Mutating a minibinder against an Idiomarinaceae toxin

The target is a toxin from Idiomarinaceae, or possibly one domain of it.

Target sequence: MRIKISPLAKNDIKAIARYTEQRWGRSKRQSYLKALDSRIMQLADFPESGVACDEILPNYRKLSFNQHLIFYRRLNVESLLIVRILHQSMDVKL

Starting binder sequence: DDEEEFFEKILDMLMELIQKIKKLKEEMKKGKSSEEVRKLLREIKRMIKELFEQLERTDMSPEEKRAYKAALKKLAKRFRELKRELSQ

All structures and binding changes are computed rather than measured, and reflect how a structure prediction model judges each variant's interface.

Q: What happens on mutating leucine 75 to lysine, in the binder's third helix?

A: Predicted affinity is lower. Binder Leu75 rests against target Leu94, whereas with lysine the binder cannot be placed with confidence. A charged side chain probably suits this hydrophobic contact poorly. The starting sequence remains the parent, the best design so far and the basis for the next.

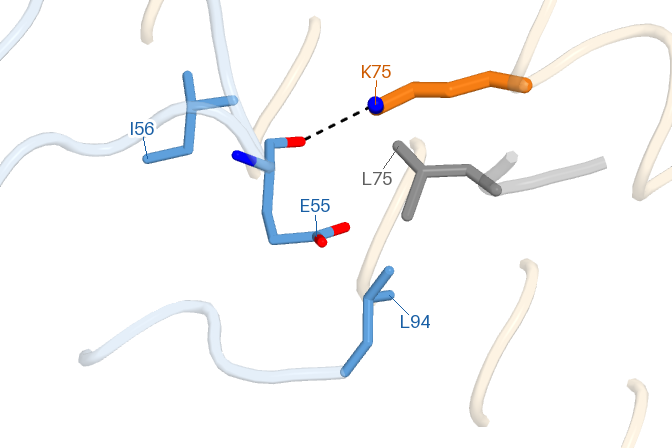
Leucine 75 to lysine, with the old side chain in gray, the new one in orange, and target Glu55, Ile56 and Leu94 in blue. Throughout, dashed lines are the polar contacts of just the one model drawn; the description keeps to bonds found in a majority of the models.

Q: What about the opposite charge, leucine 75 to aspartate?

A: This design is also predicted to bind more weakly, and the parent stays. Again no reliable bound arrangement emerges. Since either charge is unfavorable, the likely problem is the loss of a nonpolar partner for target Leu94.

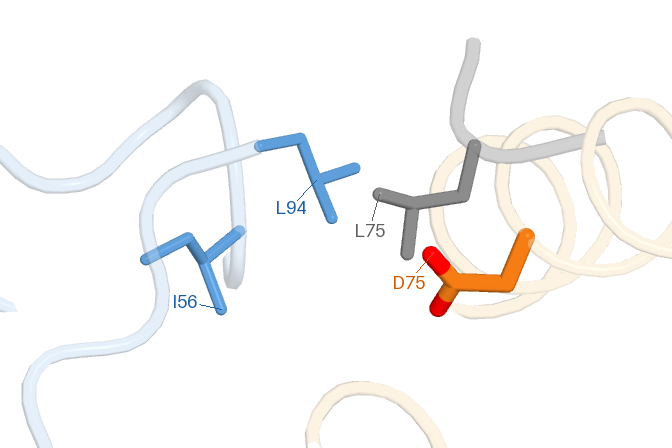
Leucine 75 to aspartate, with target Ile56 and Leu94.

Q: How does the binder fare with glutamate 4 to isoleucine, in the first helix, and glutamate 43 to methionine, in the second?

A: Predicted affinity is much higher, and this design becomes the parent. Binder Glu4 forms a salt bridge with target Lys4 and touches target Leu81. Isoleucine gives up the bridge and lies against target Ser6, Leu75 and Leu81. Binder Phe7 also reaches target Leu81, while binder Gln19 loses its packing against target Met90.

Position 43 makes no lasting contact with the target in either form. A better hydrophobic match at position 4 is therefore the likelier explanation, though neither mutation is tested alone.

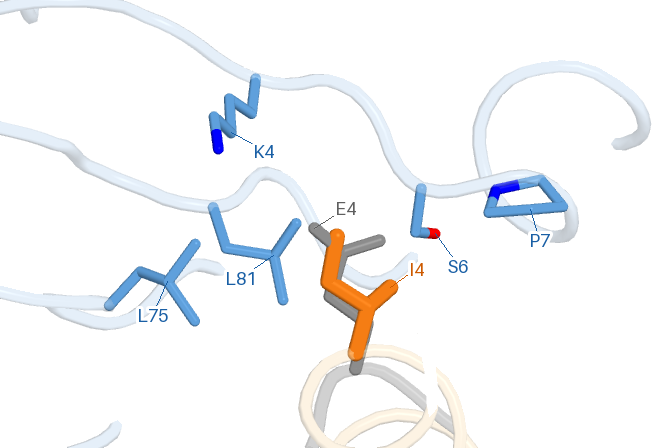
Glutamate 4 to isoleucine, with target Lys4, Ser6, Leu75 and Leu81.

Q: What comes of pairing isoleucine 10 to phenylalanine with leucine 11 to phenylalanine, both in the first helix?

A: Predicted affinity is about the same, so the pair is not kept. Binder Leu11 sits among target Leu57, Tyr60, Phe71, Val83 and Arg84. Phenylalanine keeps these neighbors and adds target Leu86, which binder Met15 stops touching. At position 10, isoleucine grazes target Tyr60, but phenylalanine has no consistent partner. The mutations could each be neutral or could offset one another.

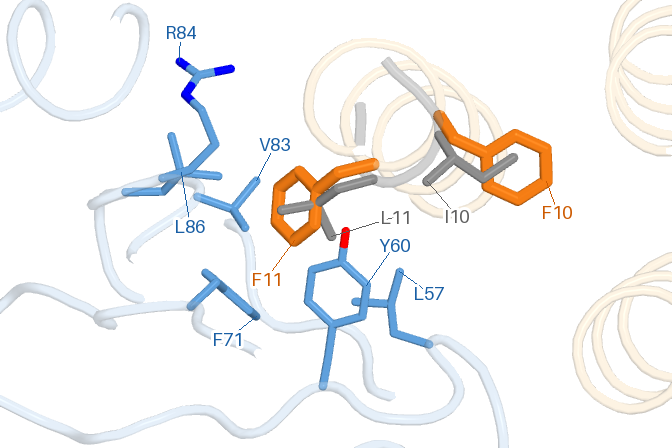
Leucine 11 to phenylalanine and isoleucine 10 to phenylalanine, with target Leu57, Tyr60, Phe71 and Leu86.

Q: And leucine 11 to isoleucine, together with alanine 67 to tryptophan in the third helix?

A: The design is predicted to bind much more weakly and is dropped. Binder Ile11 still meets target Leu57, Tyr60 and Val83, but no longer Phe71 or Arg84. Binder Trp67 keeps alanine's contact with target Pro58 and adds target Asn59, and the backbone hydrogen bond from binder Phe7 to target Tyr60 disappears. Isoleucine, which branches close to the backbone, may fill the pocket poorly, or the bulky tryptophan may shift the binder.

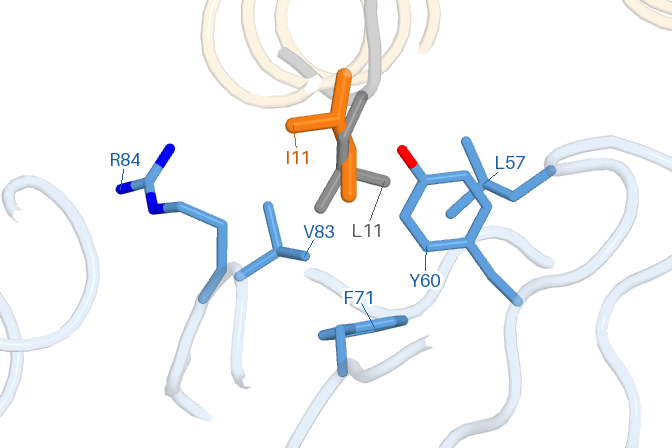
Leucine 11 to isoleucine, with target Leu57, Tyr60, Phe71, Val83 and Arg84.

Q: What does leucine 11 to phenylalanine do by itself?

A: Predicted affinity is higher, and Phe11 joins the parent. The ring retains leucine's contacts and extends to target Leu86, plausibly filling this largely hydrophobic pocket more completely. Binder Gln19 regains target Met90 and binder Ile21 meets target Leu94, although binder Met15 loses target Leu86 and binder Lys22 loses its hydrogen bond to the target's Lys93 backbone. In the earlier pair, Phe10 appears to cancel the benefit.

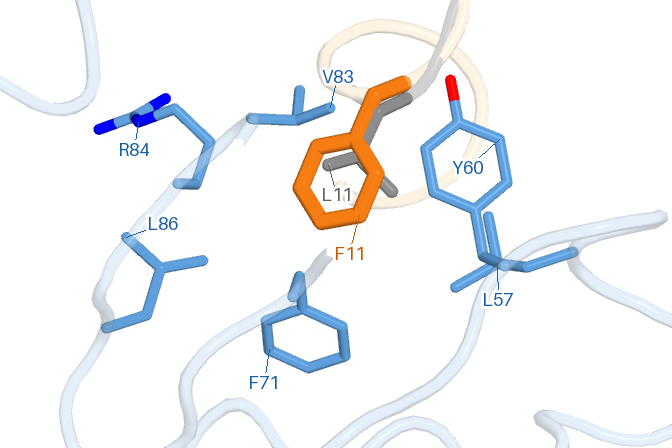
Leucine 11 to phenylalanine, with target Leu57, Tyr60, Phe71 and Leu86.

Q: What is the effect of lysine 20 to methionine, in the first helix?

A: There is little change in predicted affinity, and the parent stands. Neither side chain holds a contact with the target, which probably explains the indifference despite small shifts elsewhere in the interface.

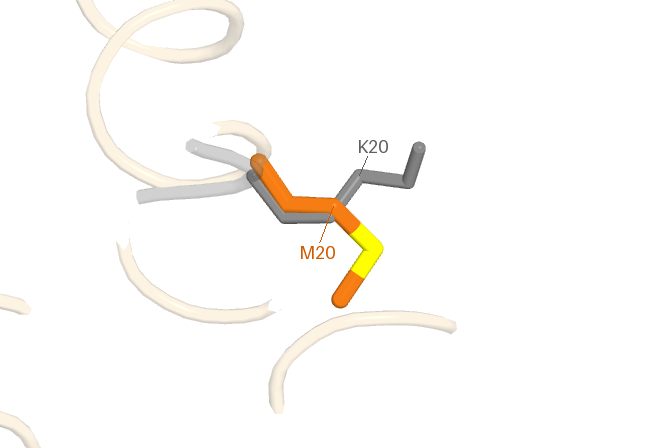
Lysine 20 to methionine, with no target residue near enough to draw.

Q: How does glutamate 64 to isoleucine, in the third helix, compare with the parent?

A: It is predicted to bind about as tightly and is not adopted. Binder Glu64 makes a salt bridge with target Arg73, while isoleucine finds no stable partner. The bridge between binder Lys74 and target Glu55 also goes. These charge pairs seem to contribute little, as is common when water competes for them.

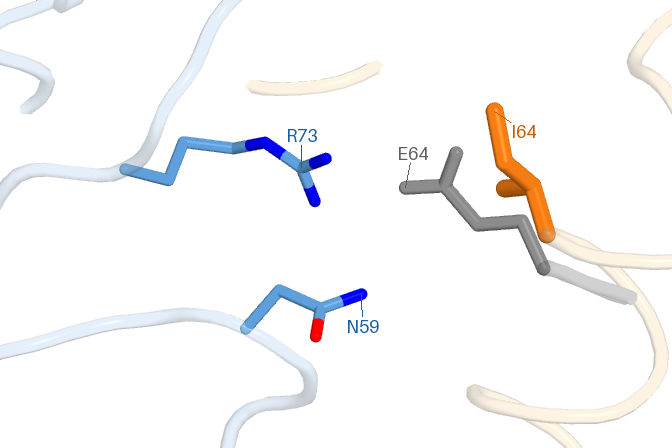
Glutamate 64 to isoleucine, with target Asn59 and Arg73.

Q: What follows from shortening isoleucine 4 to valine?

A: Predicted affinity is essentially unchanged, so Ile4 stays. Valine preserves the contacts with target Ser6, Leu75 and Leu81 and also touches target Lys4, which gains a salt bridge with binder Asp1. Either branched hydrophobic side chain apparently serves this patch.

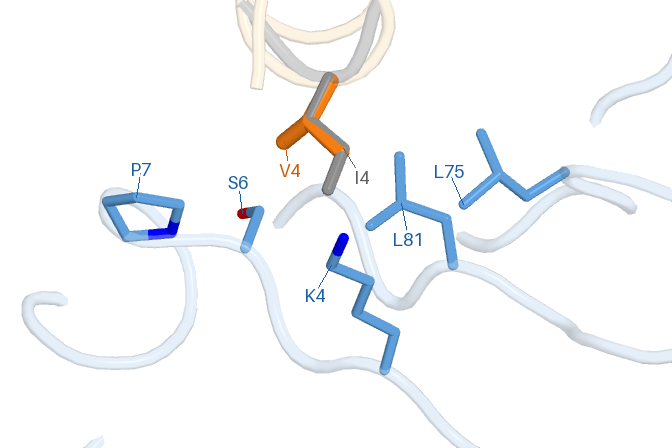
Isoleucine 4 to valine, with target Lys4, Ser6, Leu75 and Leu81.

Q: What if the mutation is phenylalanine 11 to lysine?

A: Predicted affinity is far lower, and the parent keeps Phe11. The ring nestles among target Leu57, Tyr60, Phe71, Val83, Arg84 and Leu86, but with lysine the binder's placement becomes uncertain. Burying a positive charge among nonpolar groups, and beside an arginine, is probably costly.

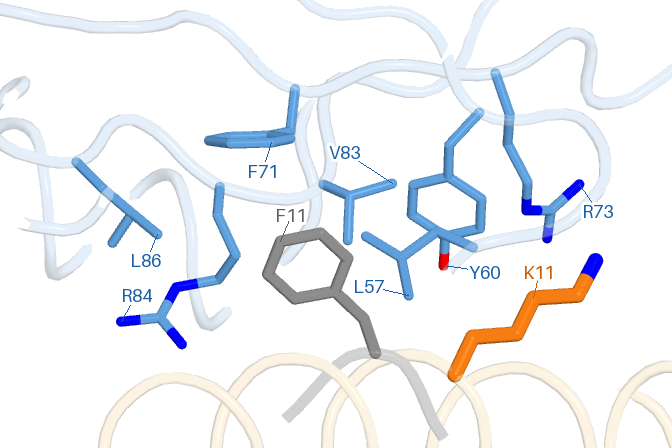
Phenylalanine 11 to lysine, with target Leu57, Tyr60, Phe71, Val83 and Arg84.

Q: How do glutamine 19 to asparagine, in the first helix, and tyrosine 68 to threonine, in the third, act together?

A: The design is predicted to bind more weakly and is set aside. Binder Gln19 lies against target Met90 and hydrogen bonds to the target's Asp91 backbone, and the shorter asparagine maintains neither contact. Binder Tyr68 covers target Pro58 and hydrogen bonds to target Arg73, whereas threonine only brushes the proline. Both mutations sacrifice reach, and either could account for the loss.

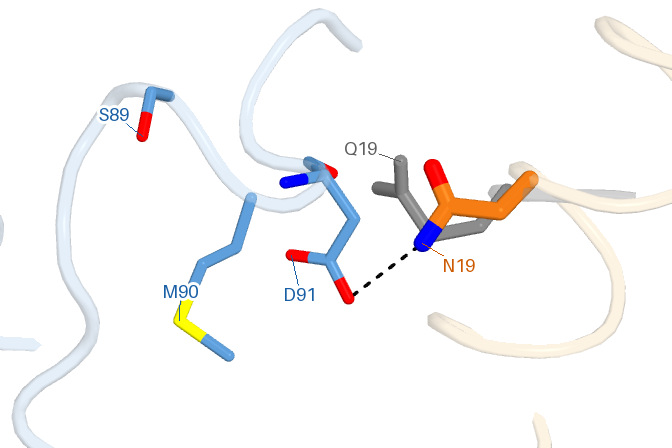
Glutamine 19 to asparagine, with target Ser89, Met90 and Asp91.

Q: What about phenylalanine 11 to leucine with lysine 25 to glutamate, farther along the same helix?

A: Predicted affinity is lower, and neither mutation is kept. Leucine gives up the ring's contact with target Leu86. Binder Glu25 lacks lysine's faint contact with target Leu94, and binder Ile21 and Lys22 also lose that residue. Undoing the earlier gain at position 11 could be explanation enough, though Glu25 may contribute.

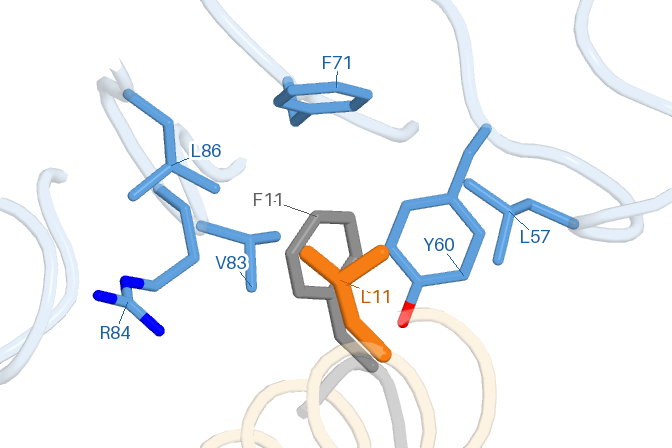
Phenylalanine 11 to leucine, with target Leu57, Tyr60, Phe71 and Leu86.

Q: What does a charge reversal in the first helix, glutamate 3 to lysine, bring?

A: Predicted affinity stays roughly level, and the parent is retained. Both side chains lean on target Leu75, and lysine adds a hydrogen bond to its backbone without evident benefit. The contact may depend more on the side chain's carbon stem than on its charge.

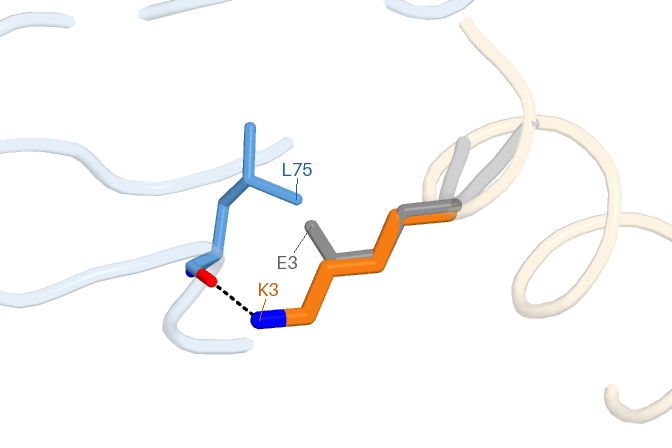
Glutamate 3 to lysine, with target Leu75.

Q: How does the binder respond to glutamate 8 to valine, also in the first helix?

A: It is predicted to bind more tightly, making this the new parent. Binder Glu8 touches target Ser6 and Leu8, hydrogen bonding to the serine and to the leucine's backbone. Valine forfeits those bonds and sits against target Leu8 and Val83. A compact nonpolar group probably suits these neighbors better than a carboxylate that must shed water. Binder Tyr68 also gains a hydrogen bond to target Tyr60, while binder Phe7 and Phe11 lose target Leu81 and Leu86, respectively.

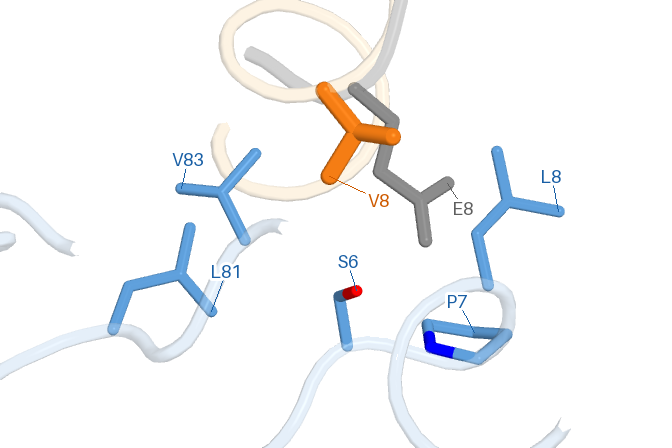
Glutamate 8 to valine, with target Ser6, Leu8 and Val83.

Q: What results from phenylalanine 7 to glycine plus glutamate 27 to methionine, both in the first helix?

A: Predicted affinity is much lower, so the parent stays. Binder Phe7 presses against target Arg73 and Leu75, while glycine retains only the backbone hydrogen bond to target Tyr60. Binder Tyr68 also loses its hold on that tyrosine. Position 27 has no regular target contact before or after. The missing ring, perhaps with glycine's tendency to loosen helices, is the likelier cause, but it is not tested separately.

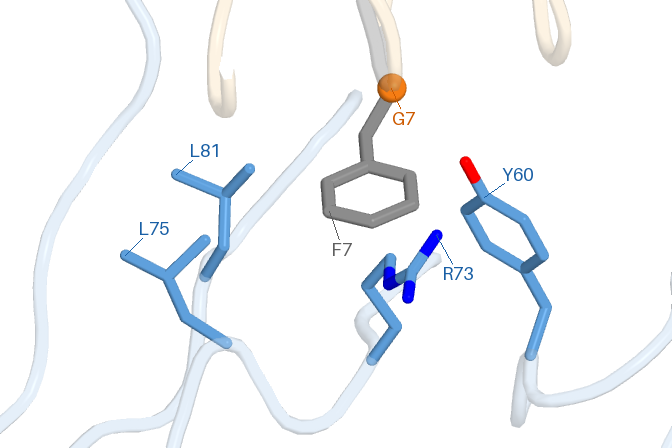
Phenylalanine 7 to glycine, with target Tyr60, Arg73, Leu75 and Leu81.

Q: What does leucine 75 to lysine do in the current parent?

A: This design is predicted to bind far more weakly and is not kept. Binder Leu75 now rests on target Ile56, whereas lysine only skims target Ile56 and Leu94. The first helix is affected too: binder Met15 loses target Phe71, binder Ile18 loses target Leu57, and binder Gln19 loses a hydrogen bond to the target's Met90 backbone. The leucine may help seat both helices on the target.

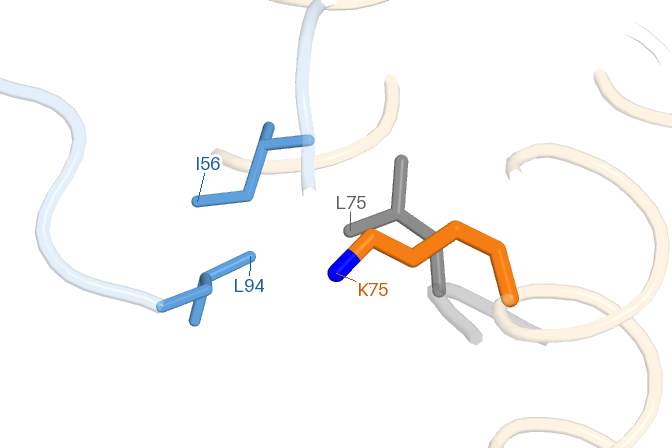
Leucine 75 to lysine, with target Ile56 and Leu94.

The best design overall carries glutamate 4 to isoleucine, glutamate 8 to valine, leucine 11 to phenylalanine and glutamate 43 to methionine. Its predicted affinity is much higher than the starting binder's, and its interface is modelled with confidence.

Final binder sequence: DDEIEFFVKIFDMLMELIQKIKKLKEEMKKGKSSEEVRKLLRMIKRMIKELFEQLERTDMSPEEKRAYKAALKKLAKRFRELKRELSQ

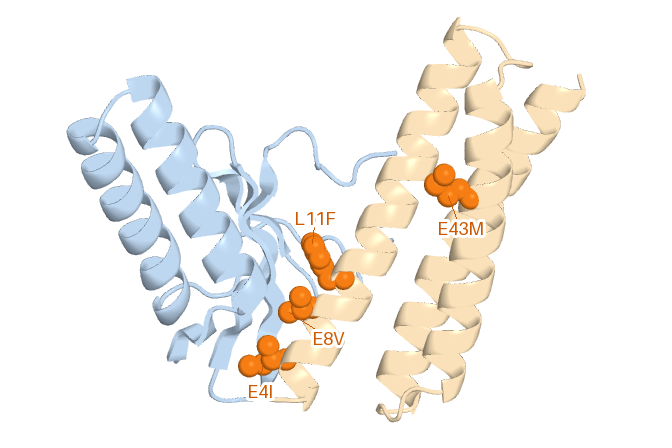
The whole final complex, with the target in pale blue, the binder in pale orange and the side chains that differ from the start as orange spheres.

Against this target, the predictions favor a hydrophobic face along the binder's first helix. That means isoleucine or valine at position 4 beside target Leu75 and Leu81, valine at 8 against target Leu8 and Val83, and phenylalanine at 11 in the pocket around target Leu57, Tyr60 and Phe71. Binder Leu14, Met15 and Ile18 continue this face, though they are not varied. On the third helix, leucine is favored at 75, next to target Ile56.

Paired mutations suggest, less firmly, keeping the ring of binder Phe7 and the reach and hydrogen bonds of binder Gln19 and Tyr68. Binder positions 3, 20 and 64 tolerate the mutations tried. Above all, the predictions favor keeping lysine out of position 11 and either charge out of position 75, and they also argue against phenylalanine at 10 and against combining isoleucine at 11 with tryptophan at 67.